# Reading a nanobody interface on a Myroides DUF4258 protein

The surface this nanobody covers is made mostly of beta strands, with loops at its margins, and it mixes aromatic, aliphatic, polar and charged side chains. It belongs to the target, a DUF4258 domain-containing protein from Myroides. Every structure and outcome described here comes from prediction, not from experiment.

Target sequence: MKFKHSWRLYPLLLIFGVFFYFHITGKRKRMEFYERAINEKIIDSNDWQKRTITYYLESGLEINCTPVDHWNINVGDSLVKTENTALFTIYKKNTEGVYFRYGSFDL

Starting nanobody: QVQLAESGGGLVQPGGSLRLSCSASGGNTFVSLWGWYRQAPGKQRELVASILTLRNDITNYADSVKGRFTISRDNVEKRVYLEMNNLKPEDTAVYYCNADADGKDYWGQGTQVTVSS

Co-folded model of the target and the binder:
């Protein structure tokens, strides 16, 4: 009775292990974005999920946004933030090739 | 808040050189975009050079100064420089330092550069 169904628990333990792994890694990724100073171009984006845009930075950092207002952040834009903040600034290149401040956003 | 101070202006002969410096004081914020602007009497202020601080800095120059002027920065010391070579009388203007930090735009008081024989 105590362990006669123990082999049936292995799929559940695997599922919980995978869940906790993704939970911990997700929390770590959010903290990494907050803590790091960032001075990088956005090199790619992915909108295959409904209402979510993922932006990929040069360093491999990912930013998941659900902007209601369509922040109009595109591949090729530069993202700058200081340490220990969720506030970041987007710089865009105008038609003459000169970068200008587009706006500041809070994740 | 950030305060900007320009230095290095003055009177120089045509073909001469000057090095402008701008320092940021106050605040503990990173300057992400430095710019040098100039305004001659009776003319609109124009961008001369800019430097965006990335992993590899991105510089831009006005066509009239390309090849003669060089912008550089030292964000540890919170300074930007403009190395001006082969100066011409048409470069005569007040030169302003511009910095973007904390999502805000800061301007210096300006330094006079005069190129005359």
């Amino acid at each position: 009775m105590k362990f006669k169904h123990s082999w049936r628990l292995y799929p559940l333990l695997l599922i919980f292990g995978v869940f906790f792994y993704f939970h911990i890694t997700g929390k770590r990724k959010r903290m990494e974005f907050y803590e790091r100073a960032i001075n990088e171009k956005i090199i790619d984006s992915n909108d295959w999920q409904k209402r979510t845009i993922t932006y990929y930075l040069e360093s491999g950092l990912e930013i998941n946004c659900t902007p209601v207002d369509h922040w109009n952040i595109n591949v090729g834009d530069s993202l700058v933030k200081t340490e220990n903040t969720a506030l970041f600034t987007i710089y865009k290149k105008n038609t003459e090739g000169v970068y200008f401040r587009y706006g500041s956003f809070d994740l | 808040q950030v305060q900007l101070a320009e230095s290095g202006g003055g009177l120089v002969q045509p073909g001469g050189s000057l090095r402008l410096s701008c320092s940021a004081s106050g605040g503990n914020t990173f300057v992400s975009l430095w710019g040098w602007y100039r305004q001659a009497p009776g003319k609109q202020r124009e961008l001369v050079a800019s430097i965006l601080t990335l992993r590899n800095d991105i510089t831009n120059y006005a066509d009239s100064v390309k090849g003669r002027f060089t912008i550089s920065r030292d964000n540890v010391e919170k300074r930007v420089y403009l190395e001006m070579n082969n100066l011409k009388p048409e470069d005569t203007a007040v030169y302003y330092c511009n910095a973007d930090a904390d999502g805000k735009d800061y301007w210096g008081q300006g330094t006079q550069v005069t190129v005359s024989s």

Residues are numbered sequentially along each chain, not by an antibody scheme. Each trial mutates the template, meaning the best design so far, and is compared with it. Mutations are always in the binder, mainly in its three variable loops, CDR1 to CDR3.

## CDR2 and the target's strands

Q: Can the L52G variant be expected to out-bind the template?

A: No, it falls short. In CDR2, the binder's L52 rests against the target's Y91 and Y99. Glycine leaves no side chain to cover those rings, and the variant cannot be placed reliably on the target. The lost hydrophobic contact is a likely cause, and a looser loop may contribute.

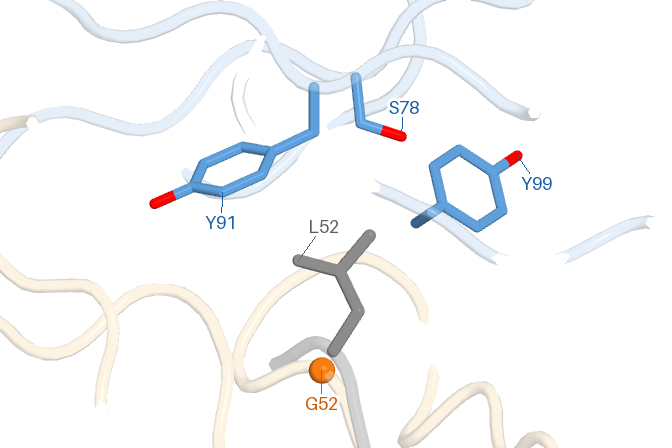
L52G, laid onto the earlier design's pose near target S78, Y91 and Y99, with the old side chain gray, the new one orange and target residues blue. These views use one predicted model apiece and draw its polar contacts as dashes; the text goes by what most predictions agree on, which may be fewer bonds.

Q: Does the I58M variant outperform the template in predicted binding?

A: No, it underperforms. The binder's I58, also in CDR2, leans on target Y99. Methionine is similarly greasy but unbranched and more flexible, and no dependable binding mode emerges. Hydrophobicity alone does not seem to be enough here.

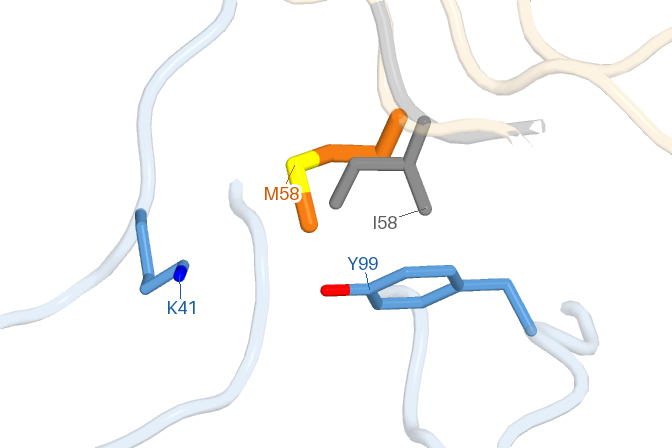
I58M with target K41 and Y99.

Q: Is the R55S variant predicted to bind the target more strongly?

A: No, it appears to bind more weakly. In CDR2, the binder's R55 forms a backbone-to-backbone hydrogen bond with target N39 and lies against target E40. With serine, the pose becomes uncertain. Serine could make the same backbone bond, so the long, positive side chain beside an acidic residue is probably what is missed.

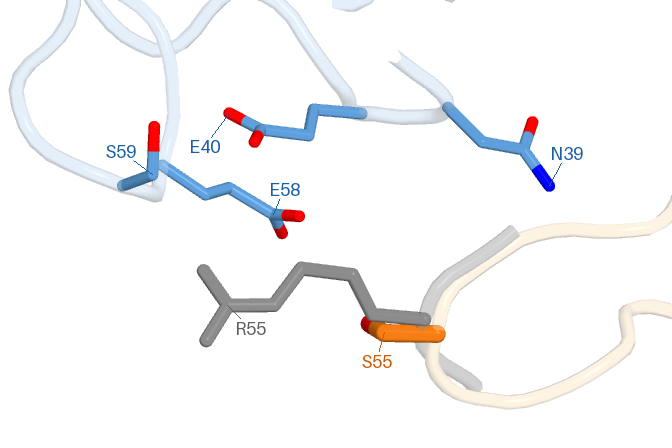
R55S with target N39, E40, E58 and S59.

## Around the target's Y91 and Y99

Q: Is predicted binding gained or reduced with D100S?

A: Neither; it is about the same, and the template stays. In CDR3, the binder's D100 hydrogen-bonds to target Y91, touches both Y91 and R101, and forms a salt bridge with R101. Serine gives up R101 but keeps the bond and contact with Y91, while the binder's L33 picks up a contact with target F100. The salt bridge therefore looks dispensable in this design.

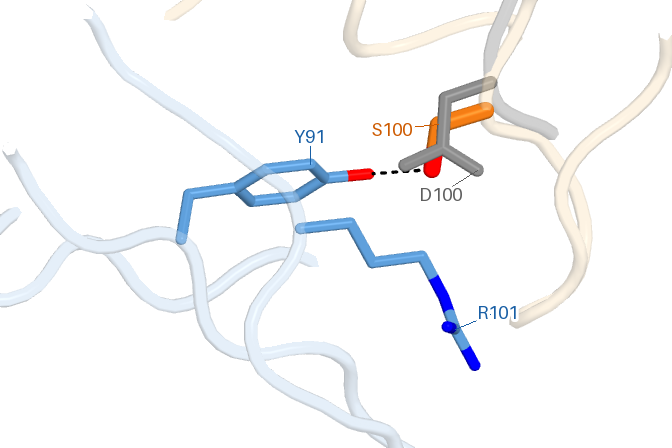
D100S with target Y91 and R101.

Q: How does the I58Y variant compare with the template in predicted affinity?

A: It outperforms the template and takes its place. Where isoleucine meets only target Y99, tyrosine also lies against target K93 and hydrogen-bonds to the backbone of target G97. A broad ring tipped with a hydroxyl plausibly supplies reach and a polar anchor that neither isoleucine nor methionine offers. Elsewhere, binder F30 gains contact with target T82, and binder L54 loses contact with target N39.

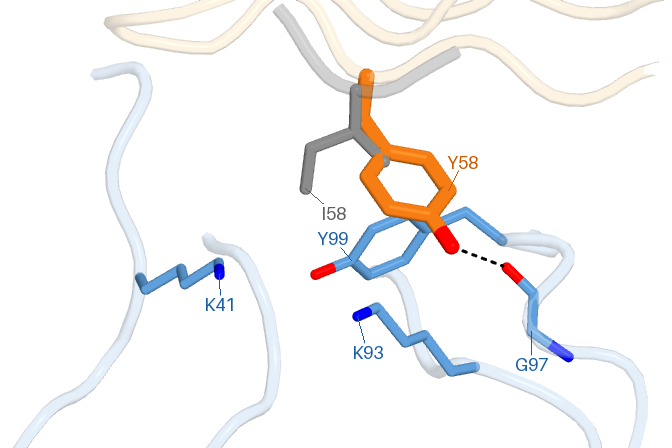
I58Y with target K41, K93, G97 and Y99.

Q: Can the L54N variant be expected to out-bind the template, which now carries Y58?

A: No, it falls far short. The binder's L54, in CDR2, sits against target S78. Asparagine is similar in size but polar, and the modelled complex no longer settles into a trustworthy arrangement. An amide is costly to bury without hydrogen-bond partners, which may explain the preference for leucine even beside a serine.

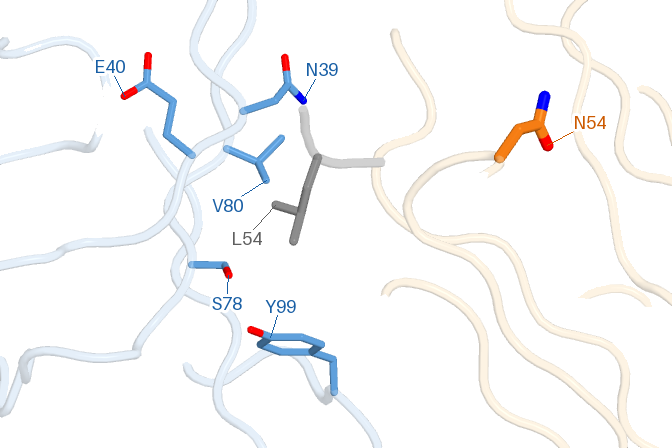
L54N, laid onto the earlier design's pose, with target N39, E40, S78, V80 and Y99.

Q: Does the R55F/Y58A variant outperform the template in predicted binding?

A: No, it underperforms. In this template, binder R55 keeps its backbone bond to target N39 and lies against target E58, while binder Y58 engages target K93, G97 and Y99. The pair of mutations removes both a positive charge and the tyrosine ring, and the docking is left unresolved. Either could be responsible.

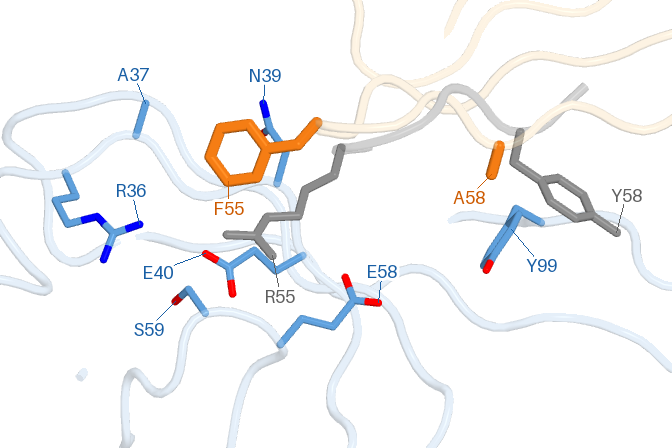
R55F/Y58A with target R36, A37, N39, E40, E58, S59 and Y99.

## CDR3 and CDR1

Q: Is the D102G variant predicted to bind the target more strongly?

A: No, it appears comparable, and the mutation is not kept. Neither aspartate nor glycine at this CDR3 position holds a lasting contact with the target, which fits the indifference to losing the side chain.

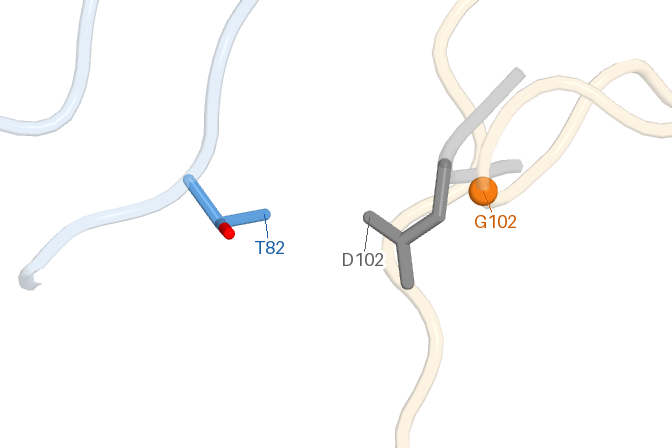
D102G with target T82.

Q: Is predicted binding gained or reduced with F30P?

A: Gained, and P30 joins the template. In CDR1, the binder's F30 lies on target V80 and T82, whereas proline only grazes T82. Binder T29 now meets T82, but binder S32 loses its contact with V80 and its hydrogen bond to target Y91. These contacts do not explain the gain. Proline restricts the backbone, so one possibility is that it steadies the loop.

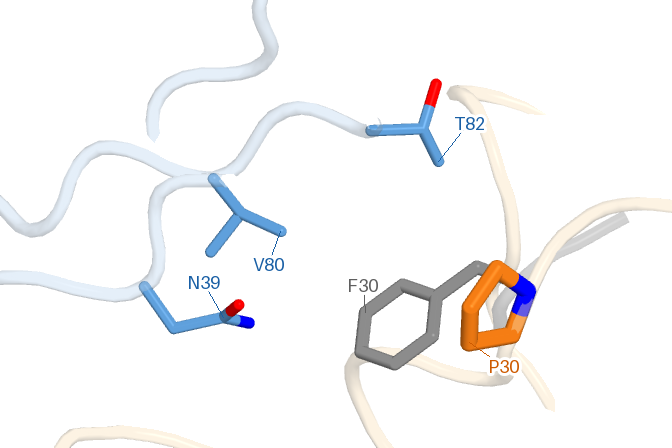
F30P with target N39, V80 and T82.

Q: How does the D100G variant compare with the template in predicted affinity?

A: It falls far short. Glycine cannot reproduce the side-chain bonds from binder D100 to target Y91 and R101, and no convincing pose is found. Serine, tolerated in an earlier template, keeps the Y91 bond. The comparison suggests that this hydrogen bond matters more than the charge, though glycine may also loosen CDR3.

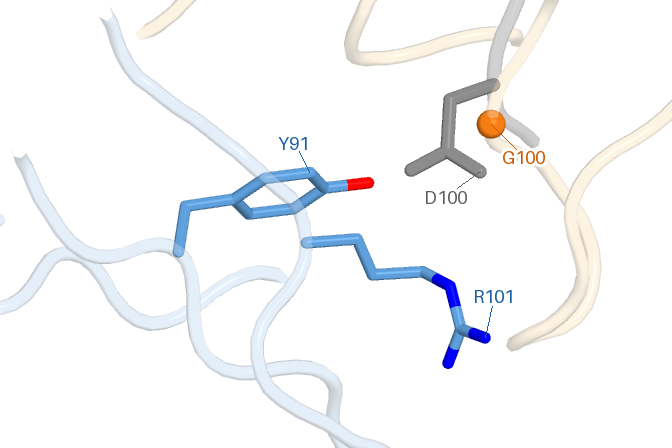
D100G with target Y91 and R101.

Q: Can the S32F/D100Q variant be expected to out-bind the template?

A: No, it falls well short. Binder S32 in CDR1 touches target Y91, the same ring to which binder D100 hydrogen-bonds. Both replacements are larger, and the variant's placement is unreliable. Crowding around Y91 is a reasonable guess, but the effects of the two mutations cannot be separated.

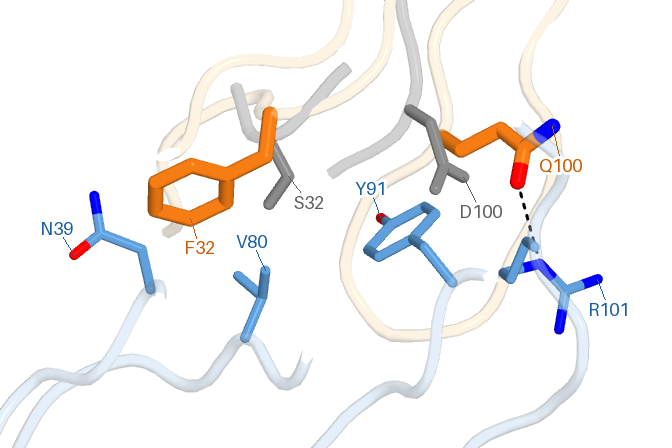
S32F/D100Q with target N39, V80, Y91 and R101.

Q: Does the G103D variant outperform the template in predicted binding?

A: Yes, it outperforms, and D103 is carried forward. Binder G103 in CDR3 offers target R101 only a backbone hydrogen bond. Aspartate forms a salt bridge with that arginine and a hydrogen bond to target S104, so the gain probably comes from a carboxylate finding both a charged and a polar partner. Binder R55 also gains a hydrogen bond to the backbone of target E58.

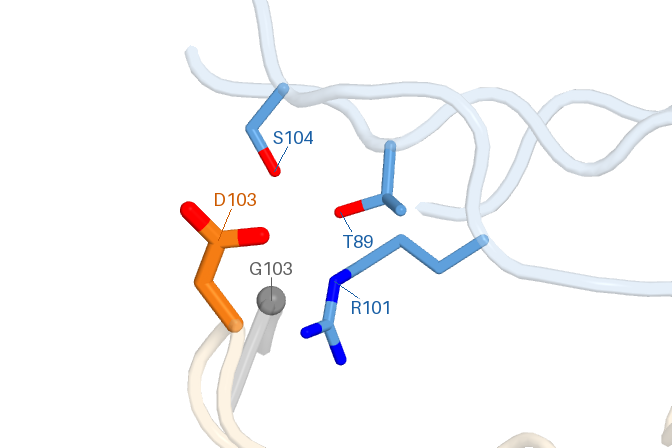
G103D with target T89, R101 and S104.

## Along CDR2 and CDR1

Q: Is the Y58I variant predicted to bind the target more strongly?

A: No, it appears to bind more weakly. Restoring the binder's original isoleucine keeps the contact with target Y99 but gives up target K93 and the hydrogen bond to target G97. Binder R55 also loses its bond to the backbone of target E58. Tyrosine's advantage thus holds after changes in the other two loops.

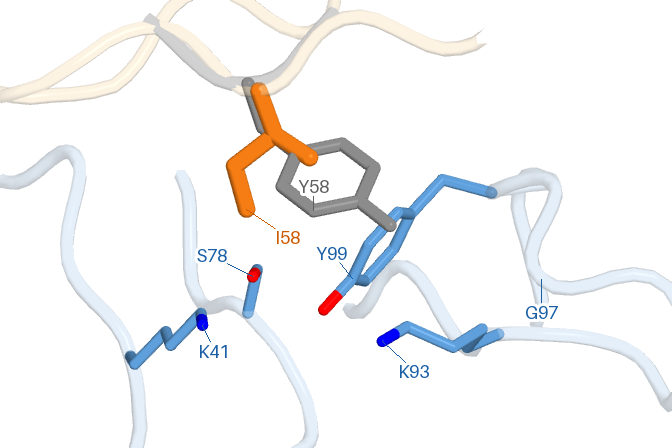
Y58I with target K41, S78, K93, G97 and Y99.

Q: Is predicted binding gained or reduced with S32N/T53V?

A: Gained, and both mutations enter the template. Binder S32 only touches target Y91, while asparagine hydrogen-bonds to it and reaches target V80, restoring interactions lost with F30P. In CDR2, valine has much the same shape as threonine and keeps the backbone hydrogen bond to target N39. Binder R55 loses its bond to the backbone of target E58. The new contacts come from N32, but neither mutation is tested alone, so the credit belongs to the pair.

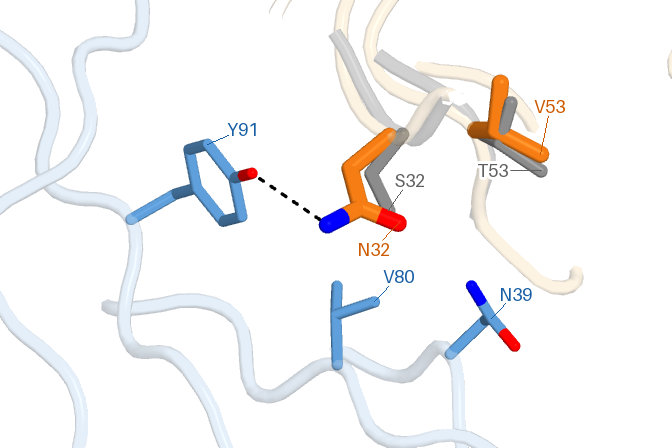
S32N/T53V with target N39, V80 and Y91.

Q: How does the P30D variant compare with the template in predicted affinity?

A: It falls short. By now the binder's P30 rests on target T82, whereas aspartate makes no persistent contact. Losing that nonpolar contact, the ring's hold on the backbone, or both could account for the drop.

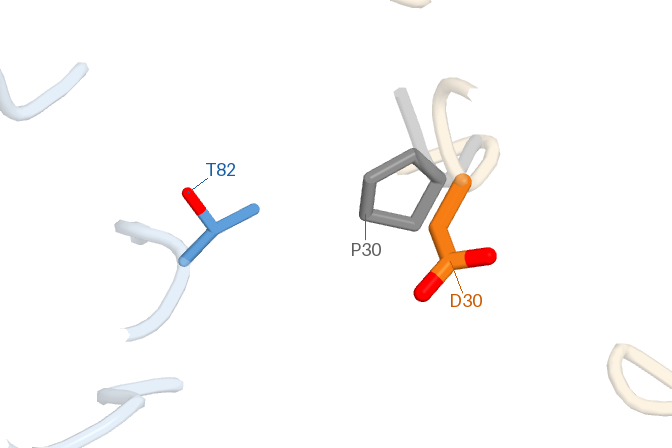
P30D with target T82.

## Beside the target's V98 and Y91

Q: Can the S50W/D100T variant be expected to out-bind the template?

A: No, it falls far short. Binder S50 in CDR2 just brushes target V98, and binder D100 bonds to target Y91 and R101. With both replaced, there is no dependable pose to inspect. Tryptophan may be too bulky, or threonine's branch may fit poorly where serine is tolerated; this trial cannot tell which.

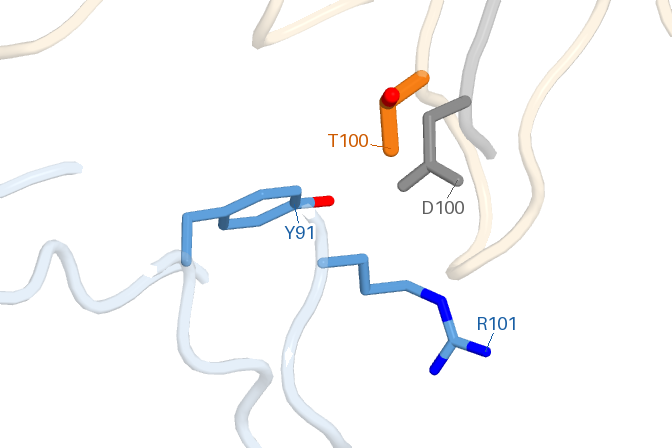
D100T with target Y91 and R101.

Q: Does the L52V variant outperform the template in predicted binding?

A: No, it underperforms by a wide margin. Binder L52 still lies against target Y91 and Y99. Valine is hydrophobic but shorter, branching right beside the backbone, and it too leaves the pose uncertain. Taken with L52G, this suggests that the two rings need leucine's reach and shape.

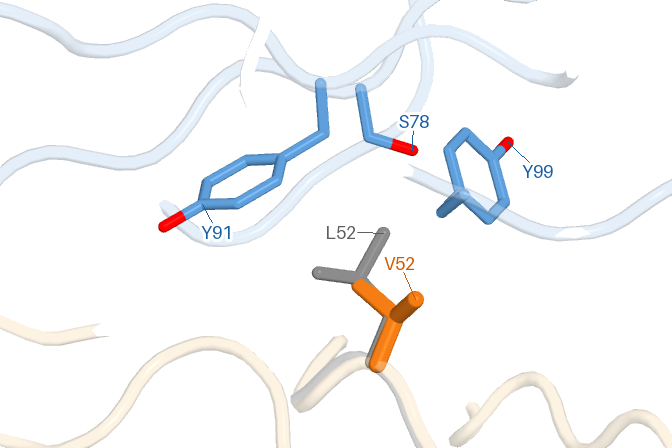
L52V with target S78, Y91 and Y99.

## What this target wants from a binder

The best design carries F30P/S32N/T53V/I58Y/G103D. It is predicted to bind far better than the starting nanobody, although its modelled interface is only moderately certain.

Final nanobody: QVQLAESGGGLVQPGGSLRLSCSASGGNTPVNLWGWYRQAPGKQRELVASILVLRNDYTNYADSVKGRFTISRDNVEKRVYLEMNNLKPEDTAVYYCNADADDKDYWGQGTQVTVSS

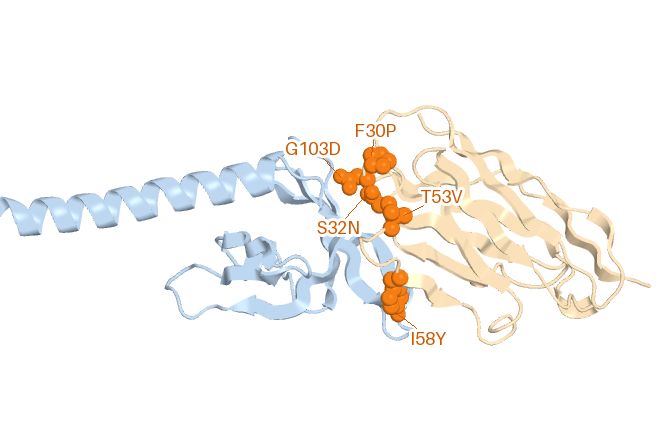
The whole final complex, with the target pale blue, the binder pale orange and side chains that differ from the start as orange spheres.

The predictions favor a binder built around the target's Y91 and Y99. Leucine at binder position 52 covers both rings, and tyrosine at 58 extends from target Y99 to K93 and the G97 backbone. Target Y91 also takes hydrogen bonds from compact polar side chains: aspartate or serine at binder position 100, and asparagine at 32, which is favored together with valine at 53. Binder L33 on target Y91, and framework residues L47 and N60 on target V98, contribute contacts but are never varied.

Along the target's N39 and E40, the predictions favor leucine at binder position 54 and arginine at 55. In the final model, binder V53 and R55 bond to N39 through their backbones, and R55 forms a salt bridge with E40, though it also lies near the like-charged target R36. Elsewhere, aspartate at binder position 103 suits target R101 and S104, and proline at 30 is preferred beside target T82. Binder position 102 appears to matter little.

The predictions argue against shortening the binder's L52, making L54 polar, trading R55 for serine, using isoleucine or methionine at 58, placing aspartate at 30, or removing the side chain at 100. Bulky aromatics at binder positions 32 and 50 also call for caution, though each is seen only alongside a mutation of D100.